The target was a phosphoesterase from an Anaerolineae bacterium: MAEEVAMLFGVVSDTHGYFQPGLRKLFKGVDHILHAGDIDSQSVMAALEEIAPVTAVHGNVDRGLLAARYPAWLDMEVEGHRLLLVHRGGRVLQAEPTLAAILRRICPDIVVYGHTHRAQAGWEGSIYSFNPGLGGRPRLGIRPSAGLLVVEPGRVEGTIHML

The starting antibody Fv, with heavy (H:) and light (L:) chains each numbered sequentially: VH: QVQLVQSGAEVKKPGASVKVSCKASGYDFEEFNIHWVRQAPGQGLEWMGYIKVYFDKAEYNQKFKDRVTMTRDTSTSTVYMELSSLRSEDTAVYYCARSDGSVQSLKYWGQGTLVTVSS VL: DVVMTQSPLSLPVTLGQPASISCRSSQSLLLSDGENALHWFQQRPGQSPRRLIYKASNRDSGVPDRFSGSGSGTDFTLKISRVEAEDVGVYYCSQSYYKPYTFGGGTKVEIK

Folding the sequences together gives this model.
Amino acid sequence: MAEEVAMLFGVVSDTHGYFQPGLRKLFKGVDHILHAGDIDSQSVMAALEEIAPVTAVHGNVDRGLLAARYPAWLDMEVEGHRLLLVHRGGRVLQAEPTLAAILRRICPDIVVYGHTHRAQAGWEGSIYSFNPGLGGRPRLGIRPSAGLLVVEPGRVEGTIHML
Amino acid sequence: QVQLVQSGAEVKKPGASVKVSCKASGYDFEEFNIHWVRQAPGQGLEWMGYIKVYFDKAEYNQKFKDRVTMTRDTSTSTVYMELSSLRSEDTAVYYCARSDGSVQSLKYWGQGTLVTVSS
Amino acid sequence: DVVMTQSPLSLPVTLGQPASISCRSSQSLLLSDGENALHWFQQRPGQSPRRLIYKASNRDSGVPDRFSGSGSGTDFTLKISRVEAEDVGVYYCSQSYYKPYTFGGGTKVEIK
């Protein structure tokens, strides 16, 4: 008897206080939602929680209760992979000192991040890097996006979806 | 061109330790993990574990966990595998190997290092 | 651990004739995208393993098209359409779905 071992995440970042209505359809059936920071409103979190359980970090625009409620970064074990969730991420091999310290402590297989508003999904050598892009209102010609991330023992793959 | 060049053959007595080196070239050394696989004479292949080279952190096949240590030296682009408390059944060719990342399958292999454990 | 079972253990073949090698895994290797975490390696006498096929059916660059892989889930096959002298060696299947990664016992291909 084979049970599906894949974990399906909905991934969103940089919502900046706006809940994209397309997320309800995109995240239908996900096991869990990751928010990579710059939430800016509890109403975004409330809407996401209606879809699936949410794990979040705070970003540079999150103040007061949001900054107090959510950590700056966190890690978790998913199907044998170490996943790092952090707002200010980027290229692992050329990480700024603050990120490099987190990376050295966590030793992740997967890095989920936001901040840049630029969607990215792919392998950096043996580390999987995933940024769902700008999850809120459009900015300066940047279309909103979010992601789906599949994690199973033998596979890690993310997809970017325009909203 | 990716190359993995290993240290030379070793002869050891039971109870000793051996440390095999694997020098990498042709790619950004820290970017990819390095695996170790051994092959006893006339036998098949057995995965021993791997090192997350960027972090100098390893995961081991549980069979070897108490006896194997994997490390690296970024200044020489070299990984090491040390196997302690050697027994005659540890006689094997030891390979280092690297995946191509996304496939998670061992594409690039060193030439192998014969370790002979004899009384 | 996932057990990988190959057959036959020894495969003598006549030059120019086809060869077929079977690999069965104790657990499904089917990935959520429909690919399989099953790979084939060739080890010529005195050499390191060389990857031939990845994800069940994809040939690596530089691998002759007489090699092909097929199968899904738990049953996989490597075929050599016309065996050449350089194909002598031991062939291994391998899974990369669950750690520890495991290999089949090998199939020794020899020319009759």

All structures and binding outcomes here were predicted, with no experimental measurements behind them.

H:F32A, in CDR-H1, was a probable impairment to binding. The phenylalanine had rested against target G125, whereas alanine made no lasting contact. Next door, H:N33 swapped its backbone hydrogen bond and packing with target S126 for a different hydrogen bond to that serine, and H:Y54 lost its packing against target V92. A glycine leaves the backbone exposed for a ring to lie on, and a methyl group was probably too short to substitute. The starting design remained the incumbent.

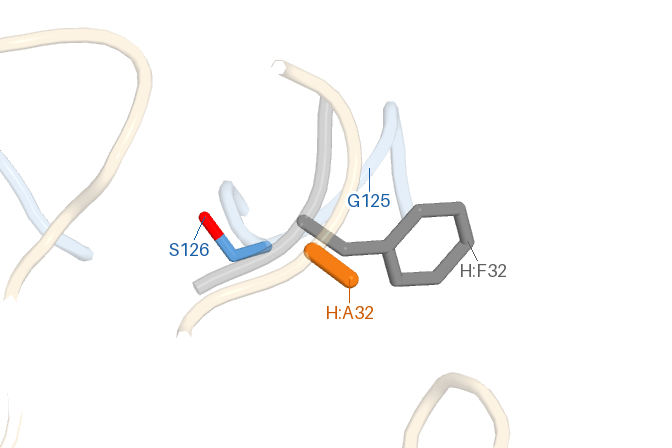
H:F32A beside target G125 and S126, with the old side chain in gray, the new one in orange and target residues in blue. The close-ups each come from a single predicted structure, whose polar contacts are dashed; the text counts only contacts that most of the models share.

The variant carrying H:F55Y, in CDR-H2, was predicted to outperform the incumbent. Phenylalanine already sat against a largely hydrophobic patch formed by target L103, C107, P108 and I127. Tyrosine kept all of that and added a hydrogen bond to the backbone of P108. The hydroxyl apparently found a polar partner at no cost to the ring's fit, and the mutation was carried forward.

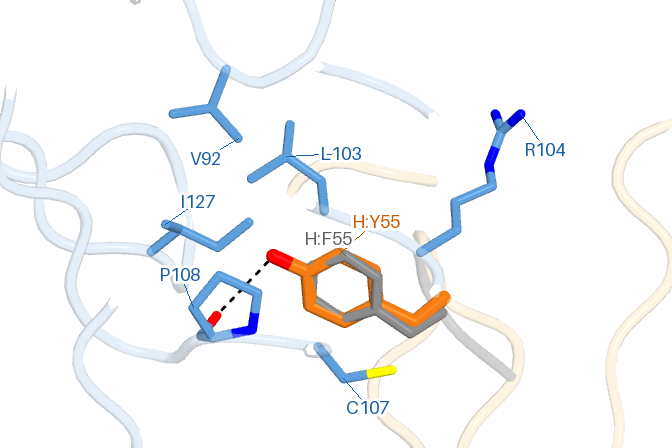
H:F55Y among target V92, L103, R104, C107, P108 and I127.

The H:G101Q variant showed essentially unchanged predicted binding. This CDR-H3 glycine had only grazed target W123 and G125, while glutamine lay against both and hydrogen-bonded to the W123 backbone. The added contacts did not explain the flat result, though ordering a flexible polar side chain and stripping its water can cost as much as it returns. Glycine stayed.

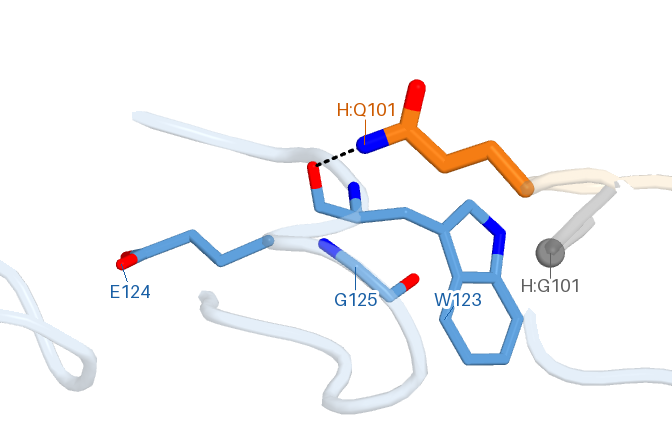
H:G101Q next to target W123, E124 and G125.

In the model, L:D33G in CDR-L1 appeared to compromise binding. The aspartate had leaned on target R155 and formed a salt bridge with it, while also sitting near the like charge of target E157. Glycine hardly reached R155 at all. Lost side-chain contact or a floppier loop could have been responsible, and this variant alone could not show whether the charge mattered. It was dropped.

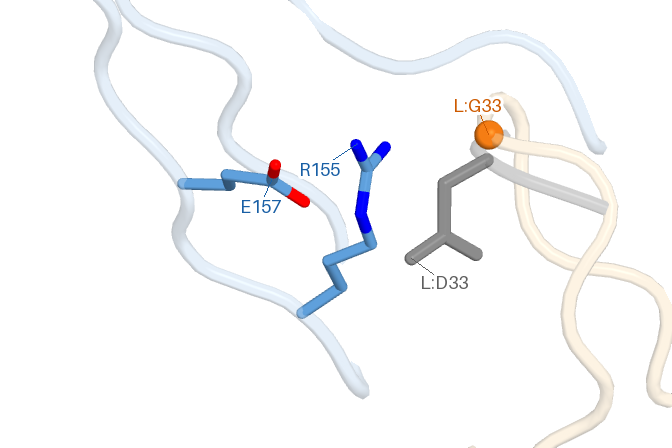
L:D33G facing target R155 and E157.

The binder was next altered by H:Y50N and L:L31K together, and its predicted grip loosened. H:Y50, in CDR-H2, had only brushed target D109, and asparagine made no steady contact. L:L31, in CDR-L1, had fitted against target E152, G154 and R155, but lysine kept only R155, placing a positive side chain beside another. That made the light-chain mutation the more obvious suspect, although the pairing prevented assigning blame. Neither was kept.

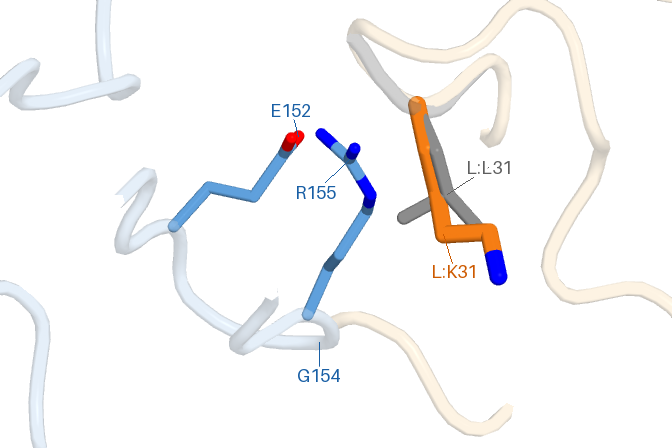
L:L31K near target E152, G154 and R155.

Put simply, H:F32Y was expected to leave the binder sticking just about as before. Tyrosine covered target G125 as phenylalanine had, and its hydroxyl picked up no target partner. Taken with the alanine result, this suggested that the ring was the useful part here. The incumbent kept its phenylalanine.

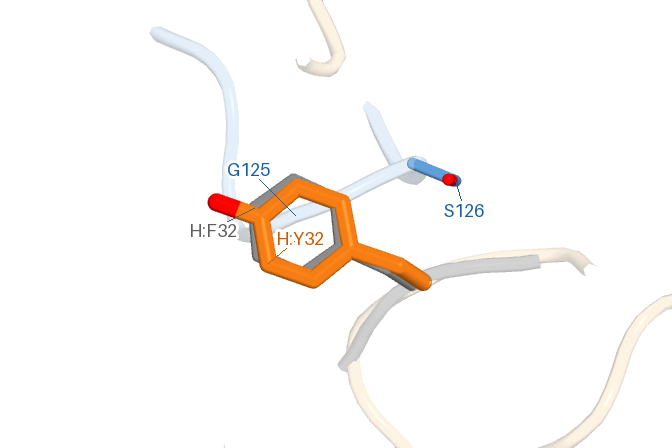
H:F32Y alongside target G125 and S126.

H:E31L, in CDR-H1, was a probable improvement. Glutamate had touched target L93 and made a backbone-to-backbone hydrogen bond with target S126. Leucine preserved both and also settled against target E124, although H:Y54 lost its contact with L93. A nonpolar side chain plausibly suited L93 better, and it removed a negative charge from the vicinity of the acidic E124. The incumbent now carried H:E31L and H:F55Y.

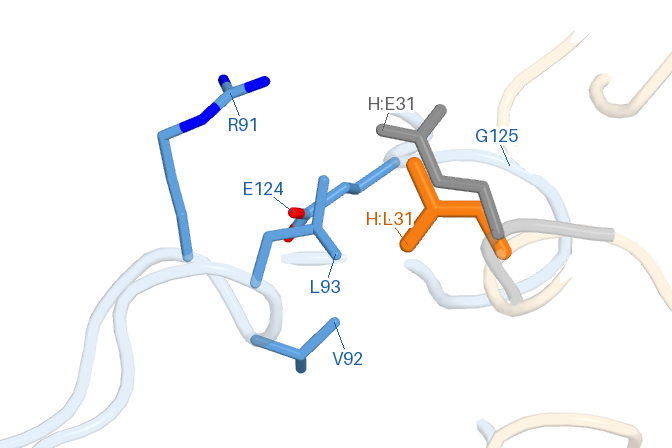
H:E31L with target R91, V92, L93, E124 and G125.

The variant combining L:S32G and L:D33E fell far short of the incumbent in predicted binding. The serine had hydrogen-bonded to target E152 and R155, and glycine retained only the bond from its own backbone to E152. Glutamate at L:33 kept the negative charge but lost the salt bridge, merely skimming R155 and E157. In addition, L:E35 ended up near the like-charged target E157, and L:Y97 lost its packing against target G154.

This polar network seemed to depend on precise geometry, so having the matching charge was not enough. The two mutations' shares of the damage could not be separated, and both were discarded.

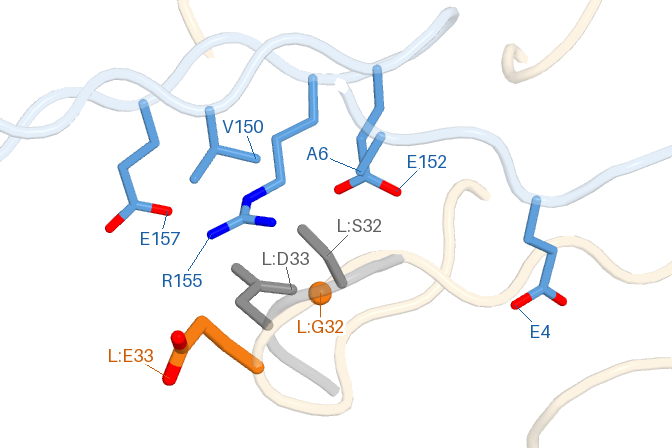
L:S32G and L:D33E opposite target E4, A6, V150, E152, R155 and E157.

The L:D33S variant showed about the same computed binding as the incumbent. Serine stayed in contact with target R155, giving up both the salt bridge and the unfavorable proximity to target E157. Those two effects may have roughly canceled. Since glycine and glutamate had both lost close contact with R155, a short side chain that sat snugly there seemed more important than the charge. Aspartate was retained.

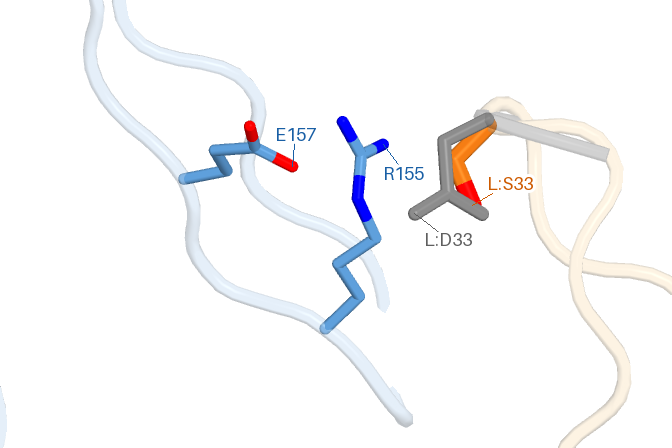
L:D33S beside target R155 and E157.

According to the prediction, L:Y97N in CDR-L3 weakened binding. Tyrosine had hydrogen-bonded to target E152 while lying along the P153–G154 loop. Asparagine was left with just a hydrogen bond to the G154 backbone. It was probably too short both to reach the glutamate and to cover the proline, and it was not adopted.

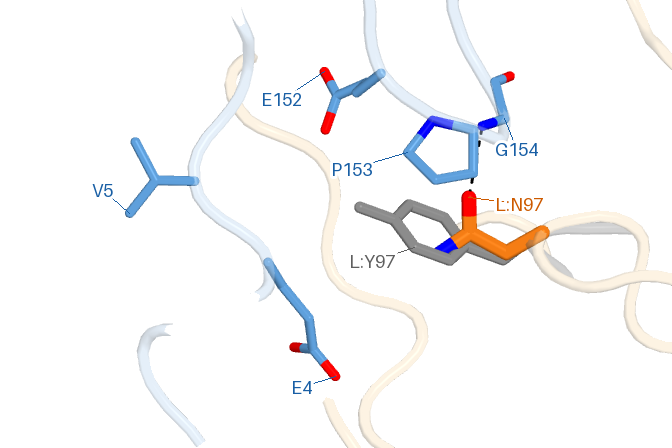
L:Y97N near target E4, V5, E152, P153 and G154.

Changing the binder by H:Y55V loosened its modeled hold on the target. Valine touched target R104 and C107, but gave up L103, P108 and I127, along with the hydrogen bond to the P108 backbone. A new contact between H:E30 and target L93 evidently did not compensate. Hydrophobicity alone looked insufficient, presumably because a short, branched side chain could not span the patch as a ring did. Tyrosine stayed.

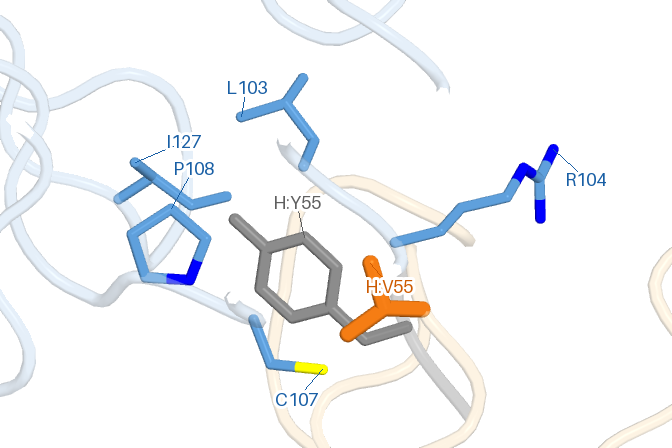
H:Y55V against target L103, R104, C107, P108 and I127.

Together, H:F32I and H:N33G were predicted to make the binder stick much less tightly. Isoleucine still contacted target G125, but glycine at H:33 lost the asparagine's packing and backbone hydrogen bond with target S126 and only just reached it. H:Y54 also came away from target L103. The contacts pointed toward H:N33G, perhaps through a looser CDR-H1 backbone, but losing the ring at H:32 could also have contributed. The incumbent was unchanged.

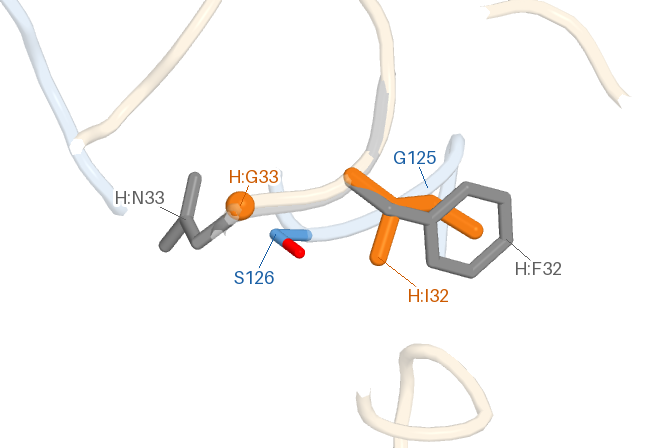
H:F32I and H:N33G by target G125 and S126.

H:K52Y, in CDR-H2, was a likely setback for binding. Lysine had formed a salt bridge with target D109 and a hydrogen bond to the target C107 backbone. Tyrosine simply lay against D109, and although H:Y54 gained packing and a backbone hydrogen bond with target R104, that was apparently too little. A carboxylate next to a backbone carbonyl is a natural site for an ammonium group, which a neutral ring replaces poorly. Lysine was kept.

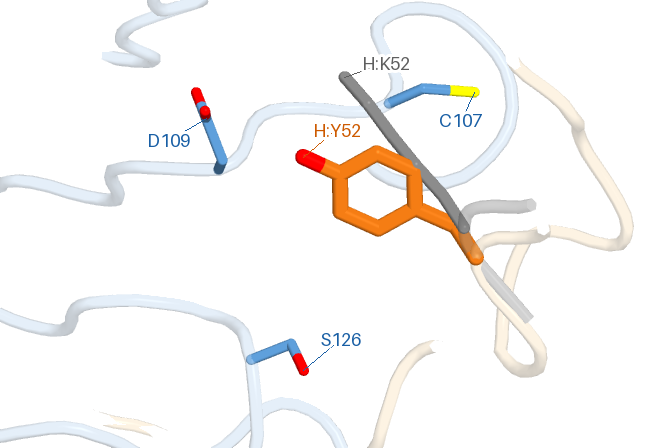
H:K52Y with target C107, D109 and S126.

The variant with H:Y55S underperformed the incumbent in predicted binding. Like valine, serine touched only target R104 and C107, losing the rest of the hydrophobic patch and the bond to P108. Its neighbors rearranged as well: H:Y54 traded its hydrogen bond to the target V92 backbone for packing and a backbone hydrogen bond with R104, while H:L31 picked up V92. The hydroxyl at H:55 seemed useful only with a ring to position it, and this variant was set aside.

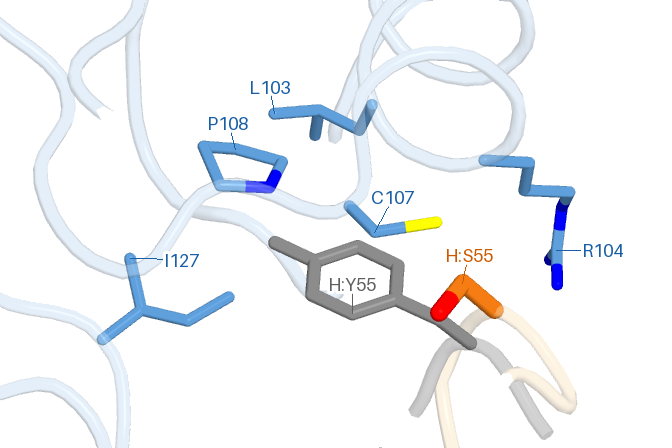
H:Y55S facing target L103, R104, C107, P108 and I127.

The variant pairing H:Q104F with L:Y97R showed improved predicted binding. In CDR-H3, glutamine had scarcely reached target W123, whereas phenylalanine nestled against target H81, W123 and G154, giving that aromatic surface a ring as a partner. In CDR-L3, arginine replaced tyrosine's hydrogen bond to target E152 with a salt bridge. It lost the packing against G154, but stayed against P153 and hydrogen-bonded to its backbone.

Unlike asparagine, arginine apparently had the length to engage both E152 and P153. Either mutation or both could have supplied the gain, and they were carried forward together.

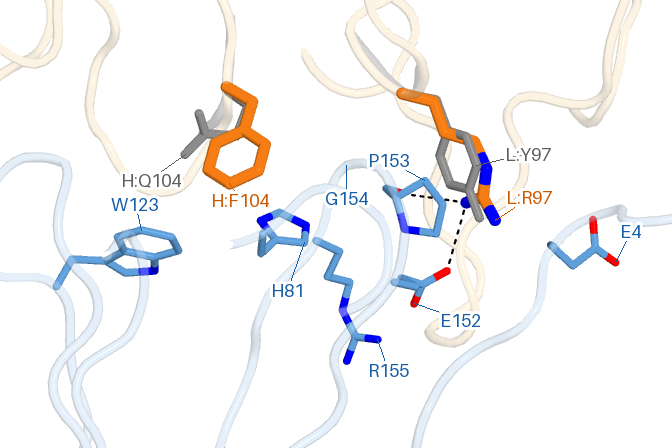
L:Y97R and H:Q104F among target E4, H81, W123, E152, P153, G154 and R155.

The best design overall carried H:E31L, H:F55Y, H:Q104F and L:Y97R. It was predicted to bind far better than the starting design, with a confidently modeled interface.

Its sequence was: VH: QVQLVQSGAEVKKPGASVKVSCKASGYDFELFNIHWVRQAPGQGLEWMGYIKVYYDKAEYNQKFKDRVTMTRDTSTSTVYMELSSLRSEDTAVYYCARSDGSVFSLKYWGQGTLVTVSS VL: DVVMTQSPLSLPVTLGQPASISCRSSQSLLLSDGENALHWFQQRPGQSPRRLIYKASNRDSGVPDRFSGSGSGTDFTLKISRVEAEDVGVYYCSQSRYKPYTFGGGTKVEIK

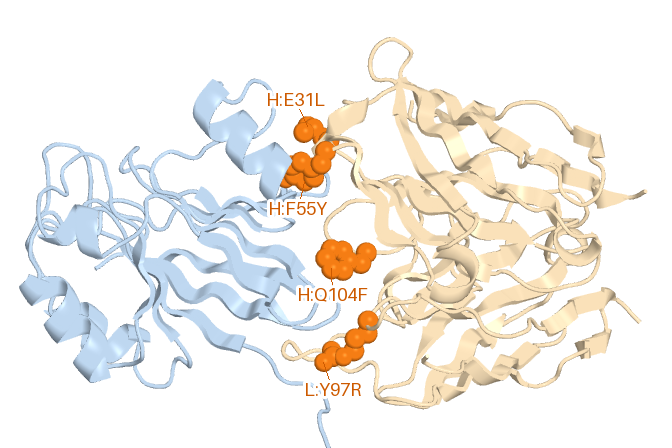
The whole final complex, with the target in pale blue, the binder in pale orange and side chains that differ from the start as orange spheres.

On the heavy chain, the predictions favored an aromatic ring at H:55 across target L103, C107, P108 and I127, preferably tyrosine for its bond to the P108 backbone. They also favored lysine at H:52 for target D109, leucine at H:31 beside target L93, and phenylalanine or tyrosine at H:32 over target G125. Asparagine at H:33 against target S126 and phenylalanine at H:104 against target H81 and W123 looked useful, though each was only changed as part of a pair.

On the light chain, the predictions favored a close fit to the target's E152–R155 stretch. That meant a long hydrogen-bond donor such as arginine or tyrosine at L:97, and a short polar residue, aspartate or serine, at L:33. Paired variants also supported keeping leucine at L:31 and serine at L:32.

The changes to avoid were small side chains in place of the contacting rings, glycine at the polar contact positions in either CDR1, and loss of the lysine facing target D109. Extra contacts alone, as at H:101, did not guarantee better predicted binding.